Scientist: The binder covers a helix-and-loop surface, with neighbouring strands, on a flavin reductase like domain-containing protein from Eubacteriales.

The target sequence is: MYNEYASEALQNLQKGAFLSVSNEEMDNTMTISWGSIGFYWGKPMFMVLVRYSRHTYTLLENSQQFSVSIPIDNDLKEALAKCGSLSGKDVNKWEVANITPISANNVNTKLVEECSLHYECKVVARMPLEKDMVSAEVFEKWYNNDNNHVLYYGEILGTYLK

The starting minibinder, of 89 residues, is: VSEEYGEQLFRISKMSKEEVEKAIKKIVKYMRDNKVEEKYVKEVVDLIRAGKVLSVVLRKGNAVVFTDDGTAYKYSKDGKELVFKPDDQ

Predicted complex (target, then binder):
């Protein structure tokens, strides 16, 4: 069931997770800590947010597929810091962060083998966040730098716990 | 340590004391060559010697320092910038 692990996923998401996206030339991953799991358009969804400044934004706009790998019982703080601060266009994050790509089952990207919980998703909706569509408090804290998020609603095609 | 084409990764936490001191010399030279203020060069050296640094990545004139509490700071000619903090992504 898509929601079987949702509570555990959301609890651990705040500590950091890996959003992975691939194209023909590379497999990329970046650290996320925000998102939601819900039911929209008659299907289970994992929503993730990606800022325009991230290389992942460019990849995701083209591939329309992603995975989320969530560390549950494994301390990956250095890897999360590296994948959250370095750009995949500049470095091979898998090597620098010492994490292992393994092929996803339902989407054309990778999972982070060292994580316990994985979601495989295809994008069905994307919503650029506009400054006047958020509260003043949210704008001041998170978006006063003109580096907005795009919200990507991904239909959950697979959920795995190891 | 891996390097080539202007990128260097120093896995400080995996190094012997002698290797750490050699890495410090390379990191200091890179930061100075890229006009990082001396107070920040000293700060990074002090952090490394205190055992608080897991790794350092040198690239594009920046030193990105990954500390044992899961944070990361970028040091450049423009100063010190927090570039990753756990729980705040």
């Amino acid at each position: 069931m898509y929601n079987e692990y949702a509570s555990e996923a959301l609890q651990n998401l705040q500590k950091g997770a890996f959003l992975s996206v691939s194209n023909e030339e590379m497999d990329n991953t970046m650290t996320i800590s925000w998102g939601s799991i819900g039911f929209y358009w008659g299907k289970p969804m994992f929503m993730v947010l990606v800022r325009y400044s991230r290389h992942t934004y460019t990849l995701l706009e083209n591939s329309q597929q992603f995975s989320v790998s969530i560390p549950i019982d494994n301390d990956l703080k250095e890897a999360l810091a590296k994948c959250g601060s370095l750009s995949g266009k500049d470095v091979n994050k898998w090597e620098v962060a010492n994490i292992t790509p393994i092929s996803a089952n339902n989407v054309n990207t990778k999972l982070v083998e060292e994580c316990s919980l994985h979601y495989e998703c295809k994008v069905v909706a994307r919503m650029p966040l506009e400054k006047d569509m958020v509260s003043a408090e949210v704008f001041e804290k998170w978006y006063n730098n003109d580096n907005n998020h795009v919200l990507y609603y991904g239909e959950i095609l697979g959920t795995y716990l190891k | 340590v891996s390097e080539e084409y202007g990128e260097q990764l120093f896995r400080i936490s995996k190094m012997s004391k002698e290797e750490v001191e050699k890495a410090i010399k390379k990191i200091v030279k890179y930061m100075r060559d890229n006009k990082v203020e001396e107070k920040y060069v000293k700060e990074v050296v002090d952090l490394i010697r205190a055992g608080k640094v897991l790794s350092v990545v040198l690239r594009k004139g920046n030193a990105v320092v990954f500390t044992d509490d899961g944070t990361a700071y970028k040091y450049s000619k423009d100063g010190k910038e927090l570039v990753f903090k756990p729980d705040d992504q």

What kind of evidence do we have about its variants?

Colleague: Every structure and every effect on binding is computed, not measured.

Scientist: Take the binder mutation S55Y. What does that serine do?

Colleague: Ser55, on the binder's second strand, hydrogen-bonds to Glu78 and Lys82 on a target helix. With tyrosine, predicted affinity decreases sharply. No reliable bound arrangement emerges, so I can only infer that the ring is too bulky for this polar spot. The starting design remains the parent sequence, on which mutations are made.

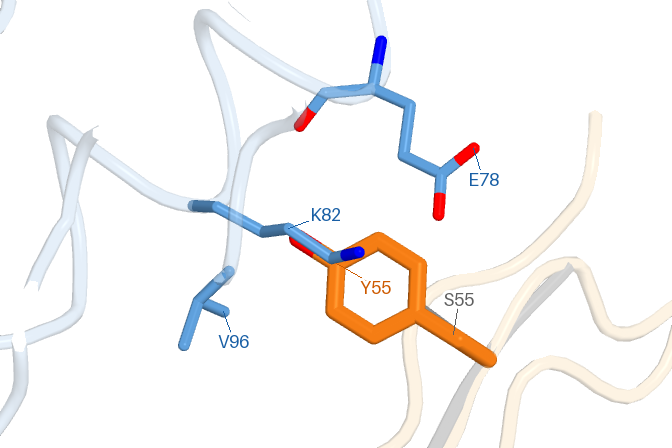
S55Y, overlaid on the earlier pose near target Glu78, Lys82 and Val96, with the old side chain gray, the new one orange and target residues blue. Here and below, any dashes link polar atoms that lie close in one sampled model; the text goes by what most predictions agree on, which may be fewer bonds.

Scientist: What about R59V, on the same strand?

Colleague: Arg59 lies against target Asp90, forming a salt bridge and a hydrogen bond to its backbone. The modelled interface improves greatly, and this design becomes the parent sequence. Val59 rests against target Asp90 and Val91, while binder Lys60 gains packing with Asp90, and binder Val64 with target Leu86. A compact side chain suited to strands probably lets this region sit closer.

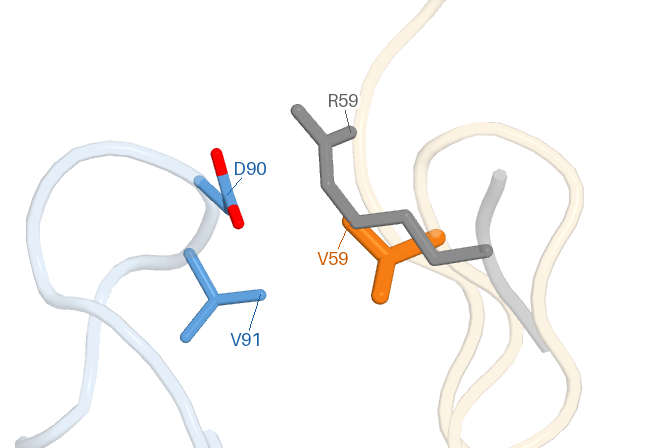
R59V beside target Asp90 and Val91.

Scientist: And L54D?

Colleague: Leu54, also on the second strand, leans on target Glu78. The mutation is predicted to impair binding severely. Aspartate still touches Glu78, but puts negative charges together, and binder Ser55 loses its hydrogen bond to that glutamate. Repulsion is the likely cause.

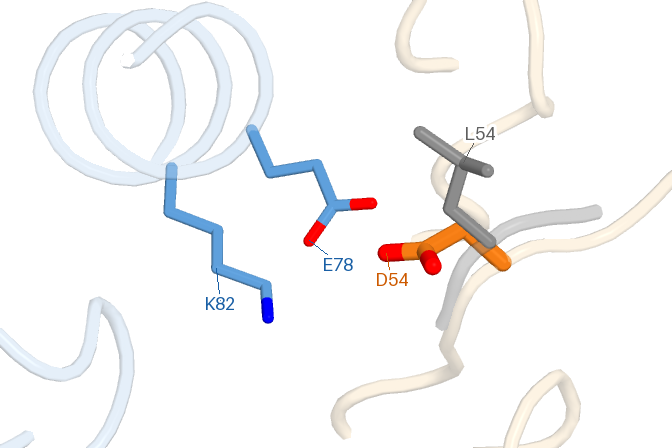
L54D near target Glu78 and Lys82.

Scientist: How does R11L/S55I fare?

Colleague: Arg11, on the first strand, hydrogen-bonds to the backbone of target Glu95, and Ser55 links target Glu78 and Lys82. Predicted affinity decreases steeply, with no trustworthy pose to inspect. Neither new side chain can make those hydrogen bonds, a plausible explanation, though their effects cannot be separated.

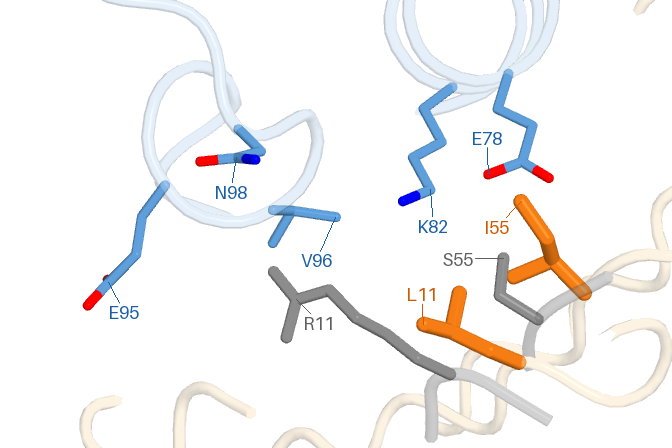
R11L/S55I with target Glu78, Lys82 and Glu95.

Scientist: What happens with E7S/F66T?

Colleague: Glu7, in a binder loop, touches target Val91 and Val96 near the like-charged Glu95. Phe66, on the third strand, covers target Ala81, Lys82 and Leu86. The modelled interface deteriorates badly. Ser7 only grazes Val91, and Thr66 hardly reaches Ala81. Hydrogen bonds from binder Arg11 to Glu95 and binder Ser55 to Lys82 also vanish. Lost packing at either site could be responsible.

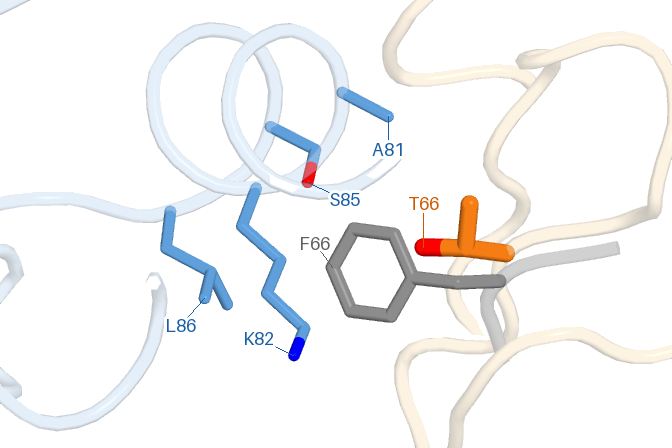
F66T facing target Ala81, Lys82, Ser85 and Leu86.

Scientist: What does D88P do?

Colleague: Asp88, in the binder's tail, contacts target Trp142. Predicted affinity is essentially unchanged, and the parent sequence stays. Proline finds no lasting partner, suggesting that the Trp142 contact contributes little.

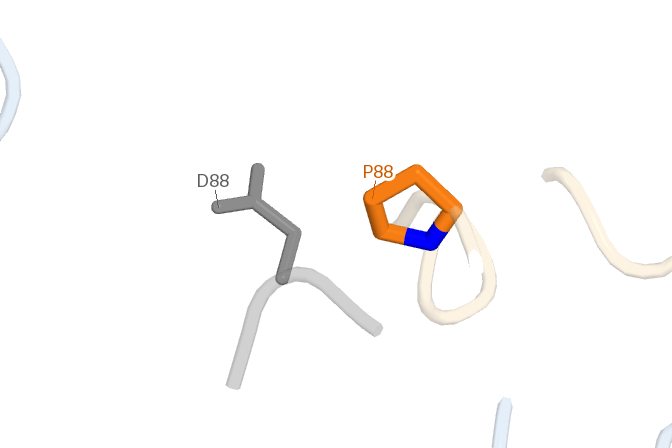
D88P, with the old binder overlaid on the new pose and no target residue near enough to draw.

Scientist: And the design with E7I/L9R?

Colleague: Glu7 meets target Val91 and Val96, and Leu9, on the first strand, also touches Val96. Together the mutations are predicted to impair binding. Ile7 keeps only Val91. Arg9 retains Val96 and hydrogen-bonds to the backbone of target Glu95, but binder Arg11 loses its own bond there. The design seems to trade one bond for another while giving up some packing.

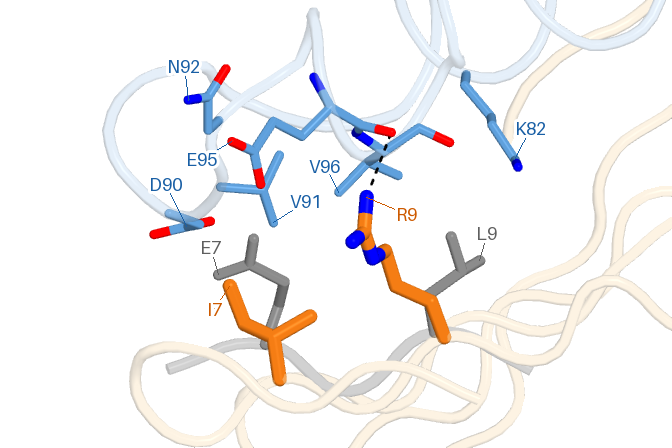
E7I/L9R around target Val91, Glu95 and Val96.

Scientist: How about F84W?

Colleague: Phe84, on the fifth strand, nestles among target Thr31, Leu80, Ala81 and Gly84. Predicted affinity holds about level, so the parent sequence keeps phenylalanine. Tryptophan reaches the same residues, although binder Asp68 loses its backbone hydrogen bond to target Lys77. This largely nonpolar patch apparently accepts either ring.

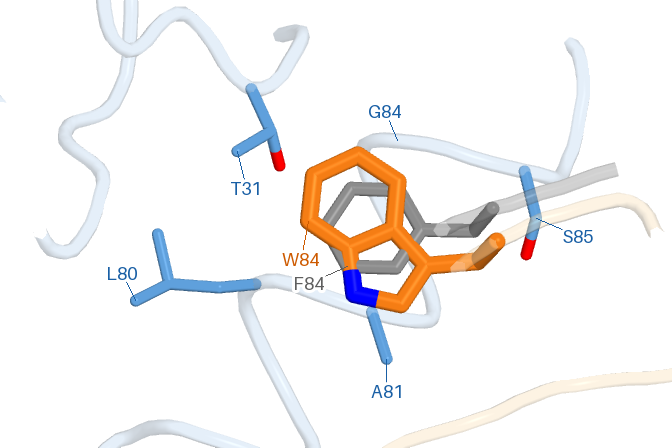
F84W among target Thr31, Leu80, Ala81 and Gly84.

Scientist: What comes of F66V/A72I?

Colleague: Phe66 lies over target Ala81, Lys82 and Leu86, while Ala72, on the fourth strand, just brushes target Ser85. There is a large decrease in predicted affinity, and the binder cannot be placed with confidence. Valine may leave a gap, or isoleucine may crowd the helix, but there are no contacts to settle it.

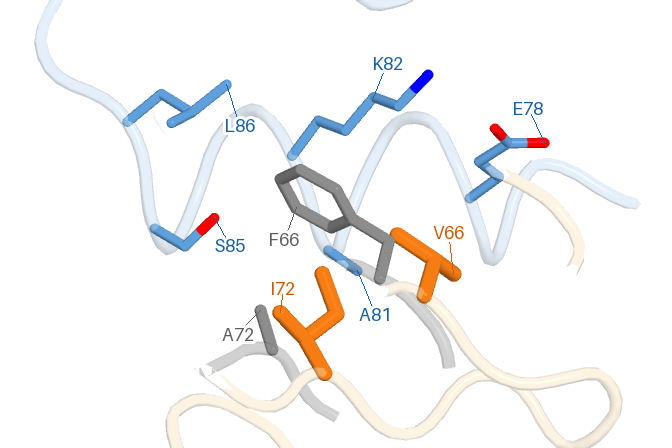
F66V/A72I near target Ala81, Lys82, Ser85 and Leu86.

Scientist: And F66N/D88L?

Colleague: Phe66 has those same partners, and Asp88 touches target Trp142. The modelled interface deteriorates sharply. Asn66 merely skims target Glu78, Ala81, Lys82 and Ser85, Leu88 makes no stable contact, and binder Ser55 loses its bond to Lys82. Since proline is tolerated at binder position 88, losing the phenyl ring is the likelier cause, though it is not isolated here.

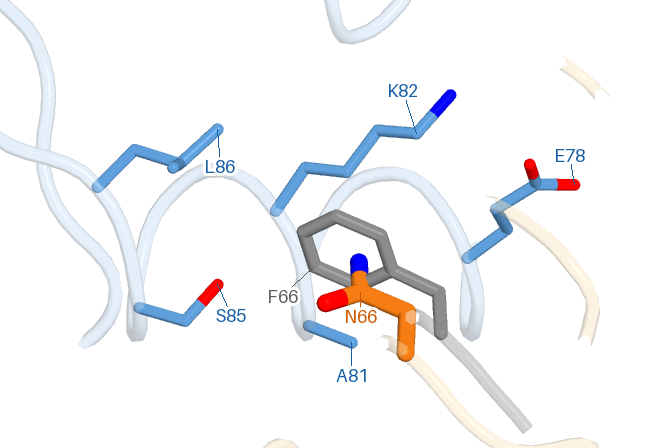
F66N opposite target Glu78, Ala81, Lys82, Ser85 and Leu86.

Scientist: Where does G70Q/F84H land?

Colleague: Gly70, on the fourth strand, lightly touches target Lys77 and Ala81, and Phe84 occupies the patch around target Leu80. Predicted affinity decreases. Gln70 settles against Lys77 and binder Phe66 gains target Ser85, but His84 contacts only Ala81 and Ser85. Binder Arg11 and Ser55 also lose their hydrogen bonds to the target. The smaller, more polar ring may fill the patch poorly, or glutamine may shift the binder.

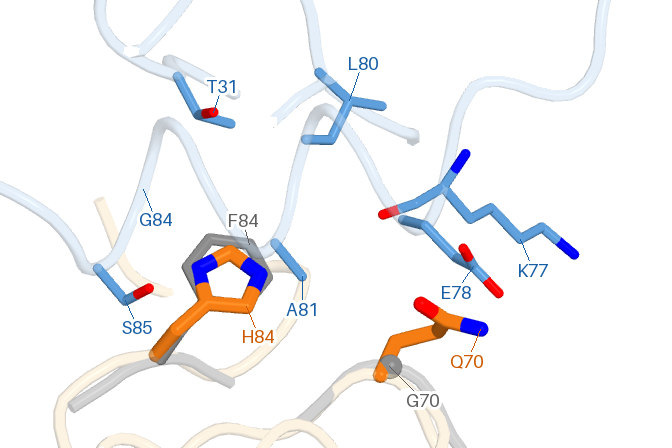
G70Q/F84H with target Thr31, Lys77, Leu80, Ala81 and Ser85.

Scientist: What is the effect of E7Y?

Colleague: Glu7 sits on target Val91 and Val96, with its charge close to target Glu95. This mutation is predicted to improve binding, and it joins R59V in the parent sequence. Tyr7 keeps both valines and hydrogen-bonds to Glu95, although binder Val59 loses contact with Val91. Serine and isoleucine also remove the charge, in paired mutations that fare poorly, so tyrosine's advantage may be relieving repulsion while preserving the packing.

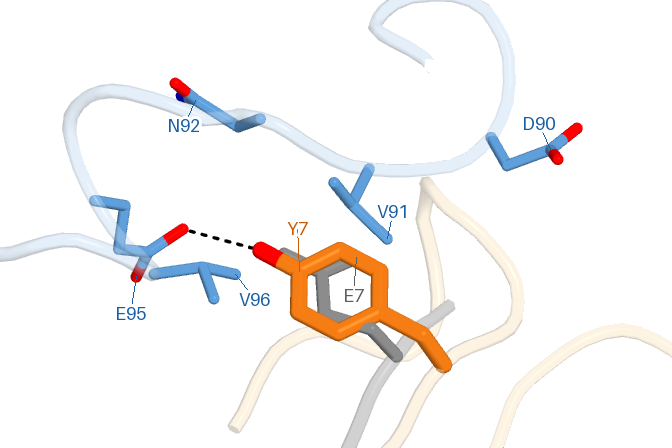
E7Y beside target Val91, Glu95 and Val96.

Scientist: How does V83H/F84L compare?

Colleague: Val83, on the fifth strand, rests on target Ser85, and Phe84 meets target Thr31, Leu80, Ala81 and Gly84. The modelled interface deteriorates. His83 stays against Ser85 and adds a hydrogen bond to its backbone, but Leu84 has no persistent contact. The new bond probably cannot make up for the vacated patch.

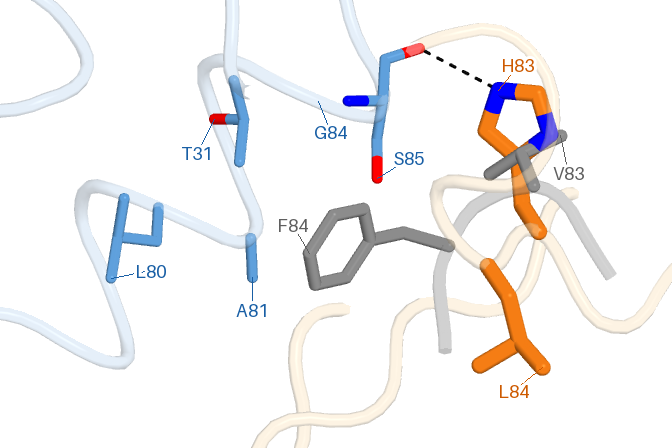
V83H/F84L near target Thr31, Leu80, Ala81, Gly84 and Ser85.

Scientist: What about Y5D?

Colleague: Tyr5, in the binder's opening loop, lies against target Val91 and Asn92. Predicted affinity stays much the same, and the mutation is not carried forward. Asp5 scarcely reaches target Asp90, and binder Glu4 now sits near the like-charged target Glu95. The contacts do not explain why this costs so little.

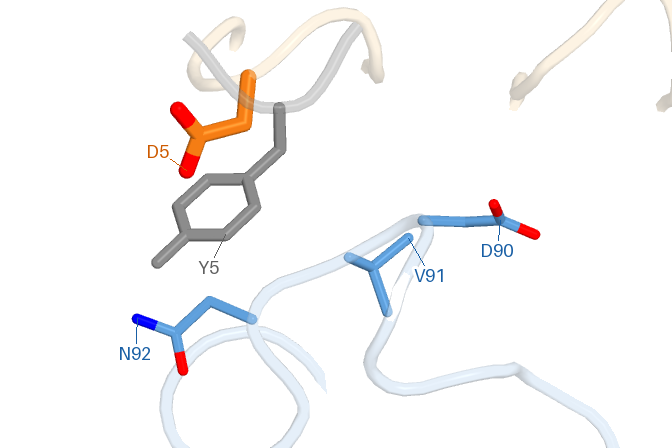
Y5D near target Asp90, Val91 and Asn92.

Scientist: And V1S/D87G?

Colleague: Val1 has no regular target partner, and Asp87, in the tail, only brushes target Gln14 and Lys15. Predicted affinity increases, and both mutations enter the parent sequence. Ser1 grazes target Asn92 and Glu95, and the Gly87 backbone hydrogen-bonds to target Trp34. Binder Gln89 gains packing against Trp34 and hydrogen bonds to the backbone of target Ser33 and Trp34. Glycine's flexibility may let the tail settle, though neither mutation appears alone.

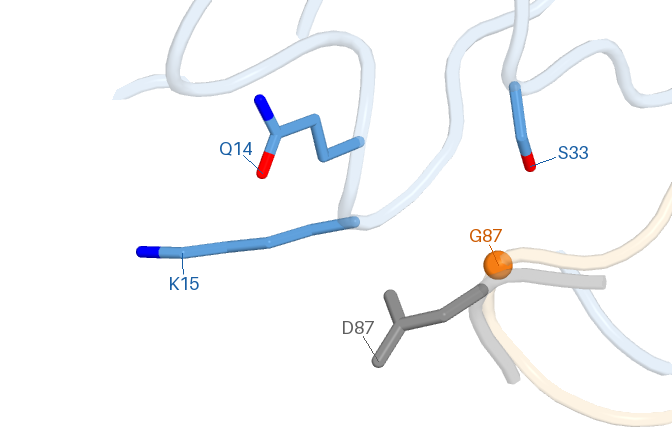
D87G with target Gln14, Lys15 and Ser33.

Scientist: Which design ranks highest overall?

Colleague: The one carrying V1S/E7Y/R59V/D87G. Its predicted affinity is far above that of the start, and its interface is modelled with confidence. Binder Tyr7 still covers target Val91 and Val96, though its hydrogen bond to Glu95 does not persist.

Its sequence is: SSEEYGYQLFRISKMSKEEVEKAIKKIVKYMRDNKVEEKYVKEVVDLIRAGKVLSVVLVKGNAVVFTDDGTAYKYSKDGKELVFKPGDQ

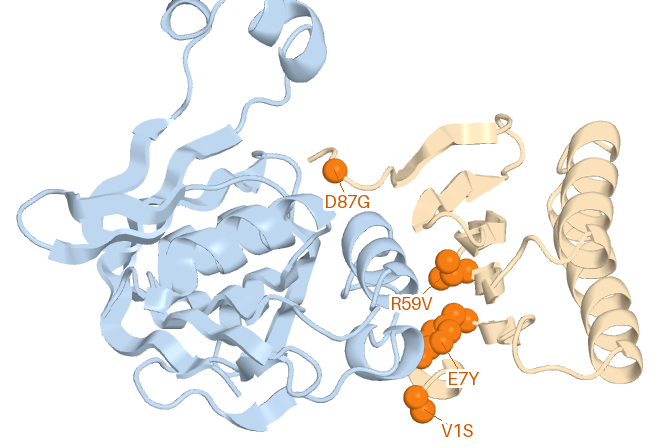
The whole final complex, with the target pale blue, the binder pale orange and side chains that differ from the start as orange spheres.

Scientist: So what does this target want from a binder?

Colleague: The predictions favor large aromatic side chains against the target helix around Ala81: phenylalanine at binder position 66, and phenylalanine or tryptophan at 84. Designs with smaller residues there fare worse, though each carries a second mutation. Beside target Glu78 and Lys82, they favor a small hydrogen-bonding serine at binder position 55 and an uncharged leucine at 54.

Along the target stretch from Asp90 to Val96, they favor compact valine at binder position 59 and tyrosine at 7, with binder Arg11 keeping its bond to the target backbone. Glycine at binder position 87 may help the tail reach target Trp34, while binder positions 5 and 88 look more forgiving. The predictions argue against negative charge beside target Glu78, bulky side chains at binder position 55, and giving up the aromatic packing at 66 or 84.